Nanobody variants against oxidoreductase YusZ

The binder covered a largely hydrophobic surface of oxidoreductase YusZ from Paenibacillus larvae, made up of helices and a neighbouring strand, with arginines at its margin. All structures and binding effects described here were computed, and none was measured.

Target sequence: MEVNFFGTVAVTKEVLPFMREQGRGKIVLISSISGRVGFPSLAPYAASKFALEGFAESLRHEASPLGIDIILIEPGPFQTGIWEKSISSAQDRIAHSCLKKETARLEKEIRKSAASAGNPMDVIEILLQSLRAKHPKLRYTVGKGIRPTLAAKAFFPWRSFEKIVQRMLSKD

Starting nanobody (VHH), 116 residues: QLQLVESGGGLVQAGGSMRLSCAASGSVFTVLMGWHRQAPGKQRELVAAIFNSRKDYDDSVKGRFTISRDNTKNTVYLQMNSLKVEDTAVYYCARLVELGPLVLYWGQGTQVTVSS

A model of the two together, with the target as the first chain:
Amino acid sequence: MEVNFFGTVAVTKEVLPFMREQGRGKIVLISSISGRVGFPSLAPYAASKFALEGFAESLRHEASPLGIDIILIEPGPFQTGIWEKSISSAQDRIAHSCLKKETARLEKEIRKSAASAGNPMDVIEILLQSLRAKHPKLRYTVGKGIRPTLAAKAFFPWRSFEKIVQRMLSKD
Amino acid sequence: QLQLVESGGGLVQAGGSMRLSCAASGSVFTVLMGWHRQAPGKQRELVAAIFNSRKDYDDSVKGRFTISRDNTKNTVYLQMNSLKVEDTAVYYCARLVELGPLVLYWGQGTQVTVSS
Repeated sequence: MEVNFFGTVAVTKEVLPFMREQGRGKIVLISSISGRVGFPSLAPYAASKFALEGFAESLRHEASPLGIDIILIEPGPFQTGIWEKSISSAQDRIAHSCLKKETARLEKEIRKSAASAGNPMDVIEILLQSLRAKHPKLRYTVGKGIRPTLAAKAFFPWRSFEKIVQRMLSKD
Repeated sequence: QLQLVESGGGLVQAGGSMRLSCAASGSVFTVLMGWHRQAPGKQRELVAAIFNSRKDYDDSVKGRFTISRDNTKNTVYLQMNSLKVEDTAVYYCARLVELGPLVLYWGQGTQVTVSS
């Protein structure tokens, strides 16, 4: 697990008693498509985001009766400071990984995807939508291609989905 | 970041105007700030929000309410015009704080009462 996940849990535990006492509160957790789909060379990052997804889902069952909203925002690839930081972290992992060719190709595809991503303000508008909702959804996805990717993982057998990912990474 | 102090509430006749102020400890520029209200027997609802130069309003107050901020005073304002009896509520200043999670904090609130 990355330090970010455990830090998020710790802070959430610290604020919950205050919100419970007030009978209201909103906690927004910034996840990722990597919290729903694992990609090669992003294993520690994906693990922390999967854990965040599970934490939020479980906590929401306990929090909602108390008037506390637990909300996940799931950004896809887009040009933001978050993507710049993610690329830097991936380069650090490449230095420690034996999958250098695959990692370099993945890094190129991330930059290509980030360059073609939508307006970074799309995240802010979805955040505002979630804060305005009287009964917010657990999950709000942001970005193109996110919903088709999630659908593909949900409906295809793992072996078929695995081949799709491998084909993307082994090209030239 | 922990202290939000609202002021400017009170009694006003329908059709009147009022400006609420929210003094924040710390910067209001890089965070999402907003105003919520809670009428008796109702849930607290977001009325207006500001992030950088972007502003968002609930449909019930569009064209009547304006959110703004003063960067030098770390203060956020809500200008309320053409007030209606149904605008009667406690108004809370709100701040979305990044602590790892994003956590929404409210101040103590200021009462706004609109009489007919």

Residues are numbered sequentially along each chain, not by an antibody scheme. In the starting model, binder Leu102 and Leu104 in CDR3 formed backbone hydrogen bonds with target Val28 and Lys26. CDR1 and CDR2 lay against the target helix carrying Met121, Ile124 and Leu128, and binder Asp56 formed a salt bridge with target Arg132. Each mutant was made from, and compared with, the best design so far, called the parent.

1. The binder bearing leucine 99 to glutamate, in CDR3, was predicted to perform like the parent. The leucine had rested against target Val11, whereas the glutamate only grazed Val11 and Val15. That hydrophobic contact may have contributed little, and the parent was retained.

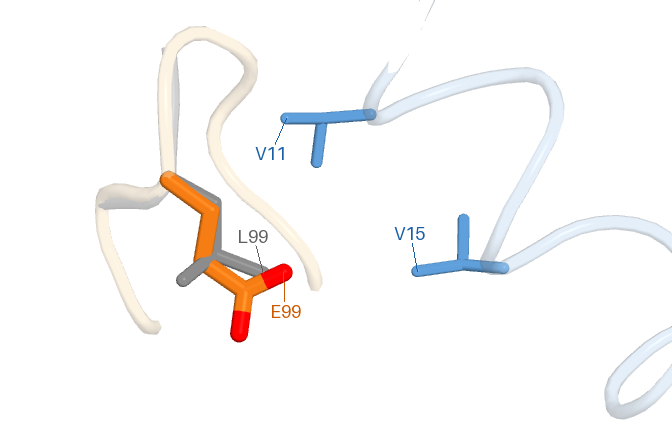
Binder leucine 99 to glutamate, with the old side chain in gray, the new one in orange, and target Val11 and Val15 in blue. Only one of the repeated predictions is pictured each time, with dashes for its possible hydrogen bonds; the text goes by what most predictions agree on, which may be fewer bonds.

2. In the mutant with proline 101 to isoleucine, in CDR3, predicted binding was greatly diminished. The proline had sat against target Thr8 and Val11, but the mutant could not be placed reliably on the target. Proline restricts the backbone and may have shaped the loop just ahead of its pairing with the target strand.

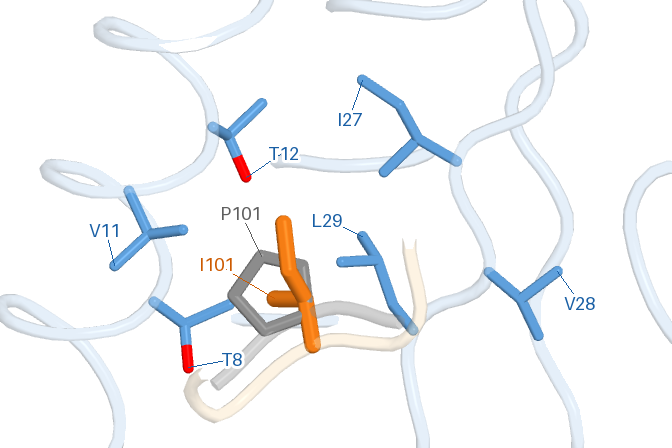
Binder proline 101 to isoleucine, with target Thr8, Val11, Thr12 and Ile27 to Leu29.

3. Arginine 54 to tyrosine, in CDR2, appeared to improve modelled binding. The arginine had packed against target Met121, and the tyrosine kept that contact while reaching Ile124 and Leu128. An aromatic ring probably suited this nonpolar helix face better than a flexible, charged side chain. This mutant became the parent.

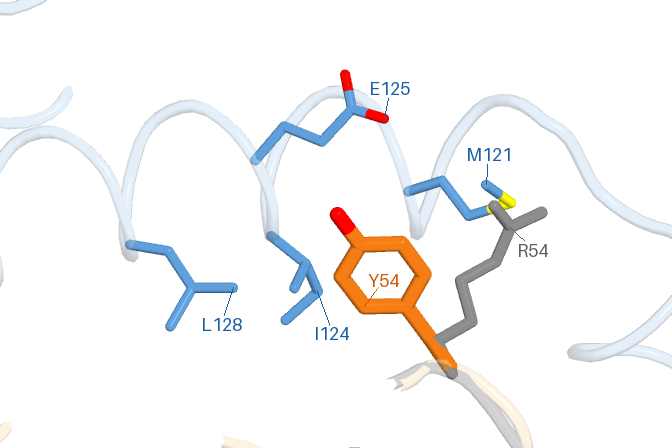
Binder arginine 54 to tyrosine, with the old binder overlaid on the new pose beside target Met121, Ile124, Glu125 and Leu128.

4. Proline 101 to valine was predicted to strongly disfavor complex formation. The valine kept the contact with target Thr8 but exchanged Val11 for Leu29, and binder Val103 gained a contact with target Val15. The new packing did not compensate, suggesting that proline's shape mattered more than hydrophobicity alone.

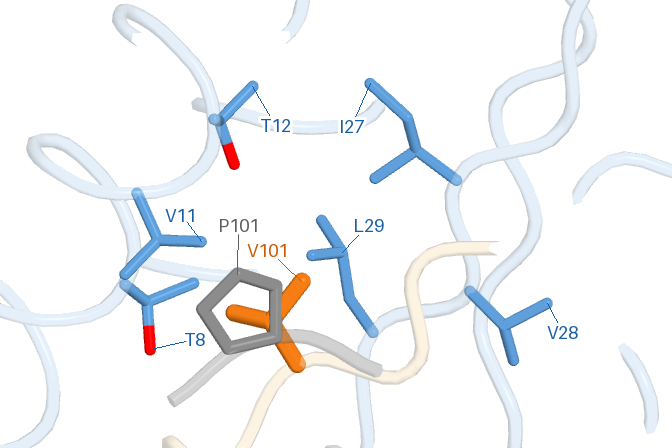
Binder proline 101 to valine, with target Thr8, Val11, Thr12 and Ile27 to Leu29.

5. The computed effect of leucine 102 to tyrosine, in CDR3, was to lower affinity. The tyrosine kept the backbone hydrogen bond to target Val28 and the packing against Val28 and Ile30, and it also reached Trp83. However, the binder shifted on the target, so accommodating the larger ring may have compromised the fit elsewhere.

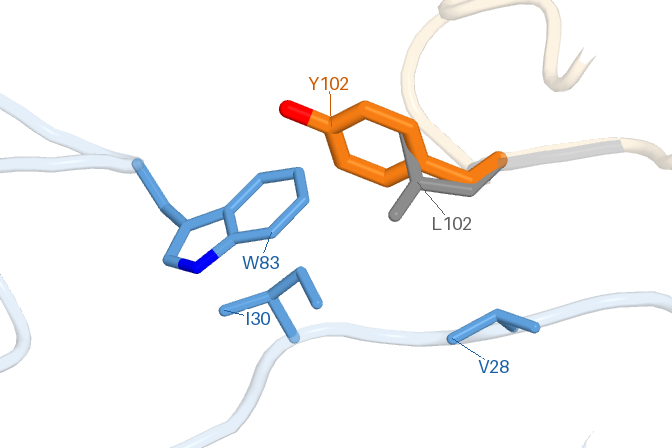
Binder leucine 102 to tyrosine, with target Val28, Ile30 and Trp83.

6. Leucine 32 to isoleucine, in CDR1, was worth a look because it impaired predicted binding. The leucine had lain against target Leu127 and Leu128, while the isoleucine met Ile124 instead. These side chains are alike in size and hydrophobicity, so branching nearer the backbone probably gave a poorer fit to the helix.

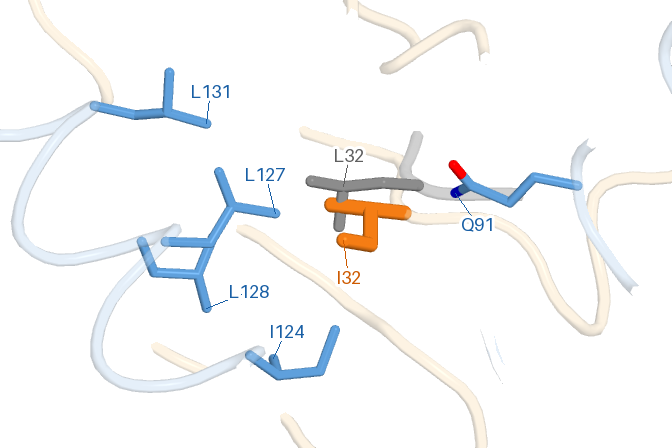
Binder leucine 32 to isoleucine, with target Gln91, Ile124, Leu127, Leu128 and Leu131.

7. The binder bearing glutamate 98 to leucine, in CDR3, underperformed the parent in the predictions. The glutamate had brushed target Ile87 and Gln91, and the leucine found no lasting contact. A hydrophobic side chain left without a partner may have been a poor substitute for a polar one.

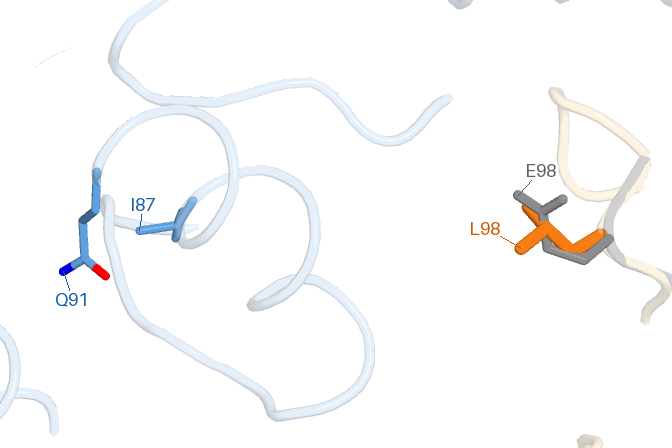
Binder glutamate 98 to leucine, with target Ile87 and Gln91.

8. In the mutant with threonine 30 to asparagine, in CDR1, computed binding was roughly preserved. Packing against target Ala90 gave way to glancing contacts with Ile87 and Ile110, while binder Phe51 picked up target Met121. The loss and gain may have offset each other, and the mutation was not kept.

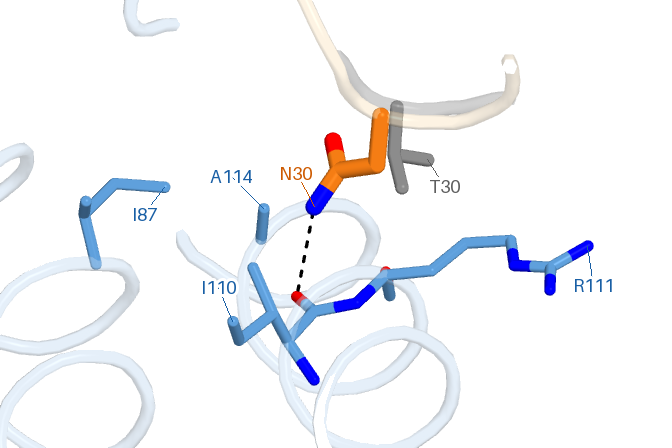
Binder threonine 30 to asparagine, with the old binder overlaid on the new pose beside target Ile87, Ile110, Arg111 and Ala114.

9. Glycine 100 to isoleucine, in CDR3, appeared to impair modelled binding severely. The glycine had only skimmed target Thr8, yet no dependable bound arrangement emerged for the mutant. Glycine allows backbone angles that a branched residue resists, and the loop may have relied on that freedom.

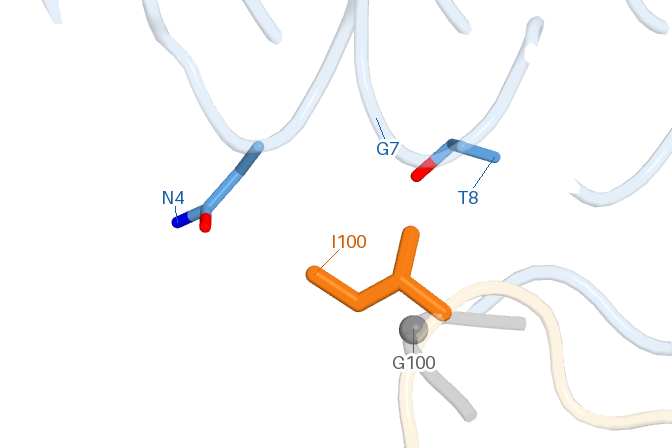
Binder glycine 100 to isoleucine, with target Asn4, Gly7 and Thr8.

10. Glycine 100 to histidine was predicted to make complex formation far less favorable. The parent's light contact with target Thr8 again gave way to an uncertain placement of the binder. Similar results from such different side chains suggested a need for glycine's flexibility or small size.

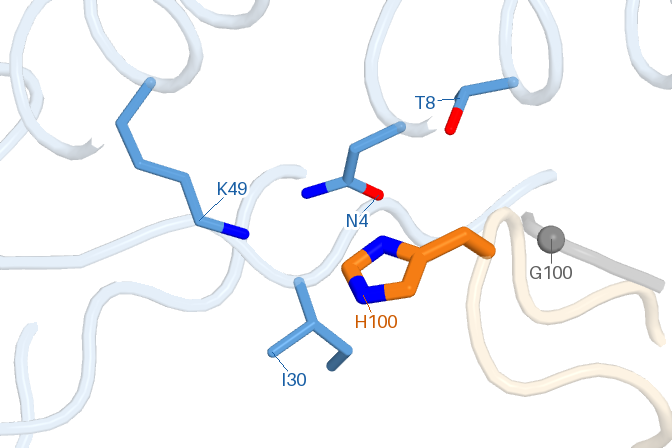
Binder glycine 100 to histidine, with target Asn4, Thr8, Ile30 and Lys49.

11. The effect of asparagine 52 to tyrosine, in CDR2, was to lower predicted affinity. The asparagine had made no consistent contact in this parent, and the tyrosine only just reached target Ser86. The ring thus found little to pack against, but the contacts did not explain the decline.

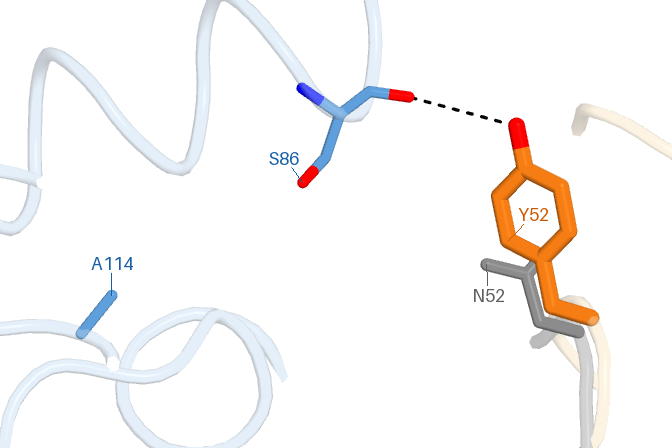
Binder asparagine 52 to tyrosine, with target Ser86 and Ala114.

12. Proline 101 to phenylalanine merited a look because it sharply impaired computed binding. Where the proline had fitted against target Thr8 and Val11, the mutant yielded no convincing complex. Bulk could have contributed, but the much smaller valine had also fared badly, so loss of the proline ring was the likelier common cause.

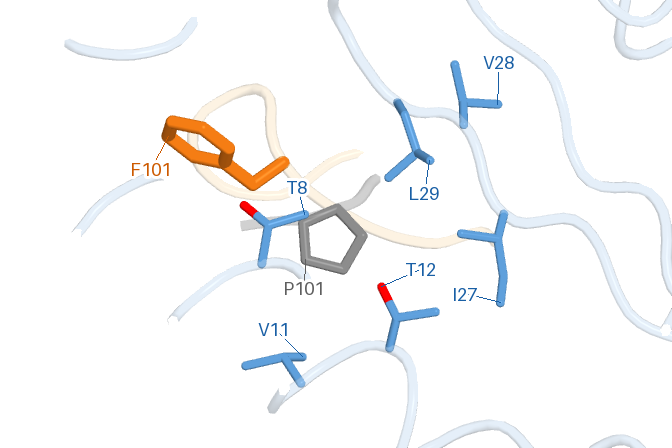
Binder proline 101 to phenylalanine, with the mutant overlaid on the earlier pose beside target Thr8, Val11, Thr12 and Ile27 to Leu29.

13. The binder bearing glutamate 98 to glutamine was predicted to outperform the parent. Marginal contacts with target Ile87 and Gln91 were replaced by packing against Ile87, and binder Phe51 gained a contact with target Met121. Since leucine had also removed the charge but done worse, the position seemed to suit a neutral side chain that retained glutamate's length and polar tip. This mutant, which also carried Tyr54, became the parent.

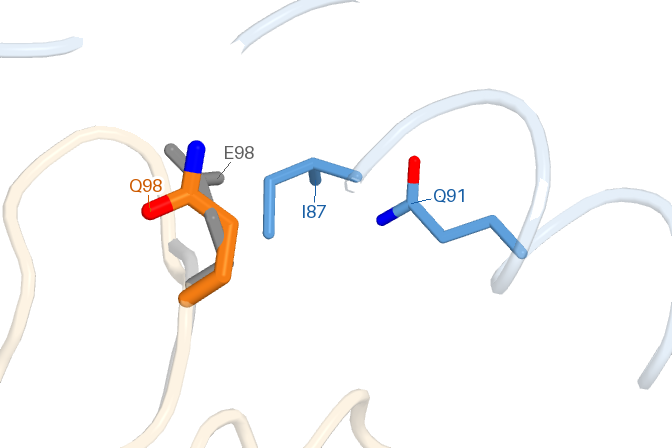
Binder glutamate 98 to glutamine, with target Ile87 and Gln91.

14. In the mutant with valine 31 to leucine, in CDR1, predicted binding was enhanced. The valine had contacted target Trp83, and the longer leucine reached Ile87 and Ile124 as well. Nearby, binder Phe29 gained a backbone hydrogen bond to target Gln91 and packing against Glu107 and Arg111. The leucine probably filled hydrophobic space between the helices and helped seat the loop. This mutant became the parent.

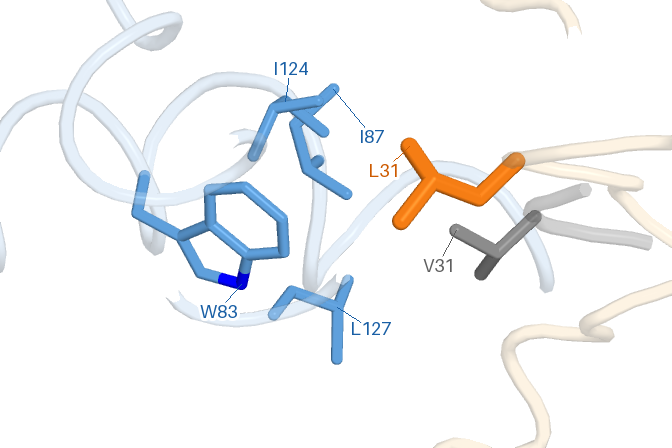
Binder valine 31 to leucine, with target Trp83, Ile87, Ile124 and Leu127.

15. Aspartate 58 to glutamate, in CDR2, appeared to have little effect on modelled binding. The aspartate had formed a salt bridge with target Arg132, which the longer glutamate scarcely touched. That bridge may have been dispensable because binder Asp56 could pair with the same arginine. The parent was retained.

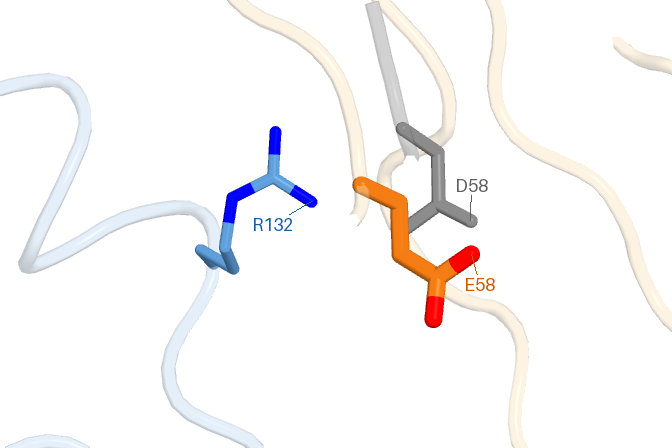
Binder aspartate 58 to glutamate, with target Arg132.

16. Valine 28 to histidine, in the binder's CDR1, was predicted to leave complex formation largely unaffected. Both side chains lay against target Gln91, although the mutant lost a salt bridge between binder Arg69 and target Glu107. Packing against the glutamine seemed to tolerate either a nonpolar or a polar partner. The valine was kept.

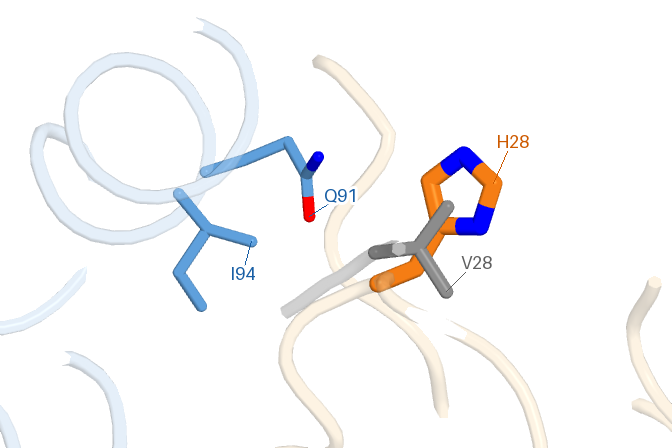
Binder valine 28 to histidine, with target Gln91 and Ile94.

17. Serine 27 to histidine, in CDR1, kept computed affinity about the same. The backbone hydrogen bond to target Gln91 remained. The histidine added hydrogen bonds to target Thr103 and the backbone of Ile94 and Ser97, along with packing against Ile94, Ala95 and Ser97. The cost of taking polar groups out of water may have cancelled these gains, and the parent stayed unchanged.

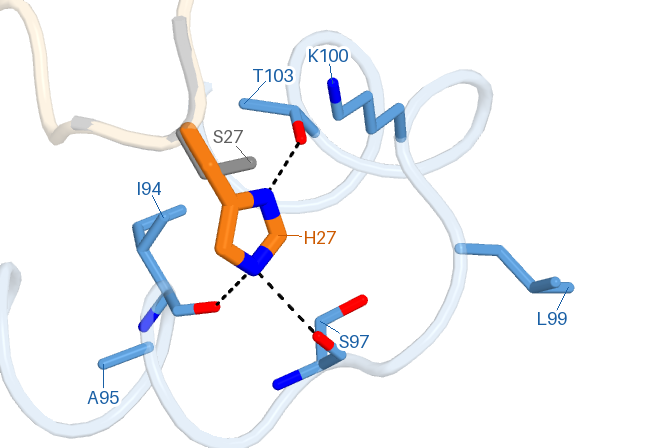
Binder serine 27 to histidine, with target Ile94, Ala95, Ser97, Leu99, Lys100 and Thr103.

The best design combined valine 31 to leucine, arginine 54 to tyrosine and glutamate 98 to glutamine. It ranked far above the starting nanobody in predicted binding, and its interface was modelled with confidence.

Final sequence: QLQLVESGGGLVQAGGSMRLSCAASGSVFTLLMGWHRQAPGKQRELVAAIFNSYKDYDDSVKGRFTISRDNTKNTVYLQMNSLKVEDTAVYYCARLVQLGPLVLYWGQGTQVTVSS

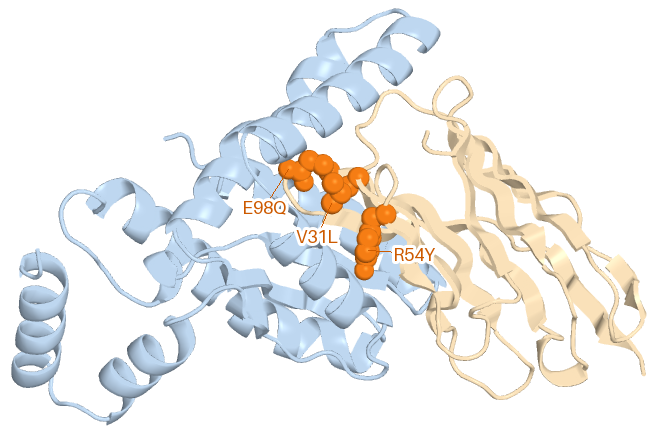
The whole final complex, with the target in pale blue, the binder in pale orange and the side chains that differ from the start as orange spheres.

Against YusZ, the predictions favored a CDR3 that kept Gly100 and Pro101 ahead of Leu102 and Leu104, whose backbones paired with the target strand. They also favored well-fitted nonpolar packing on the helices: binder Leu31 against target Trp83, Ile87 and Ile124, binder Leu32 against target Leu127 and Leu128, and the ring of binder Tyr54 against target Met121 and Leu128. At binder position 98, neutral but polar glutamine did best. Binder Phe29 and Phe51 supplied further packing and Asp56 paired with target Arg132, although no mutant tested these positions.

The changes most strongly disfavored were replacements of binder Gly100 or Pro101. The predictions also argued against tyrosine at 52 or 102, isoleucine at 32 and leucine at 98. Binder positions 27, 28, 30, 58 and 99 each tolerated the substitution tried, and extra contacts alone did not ensure better predicted binding.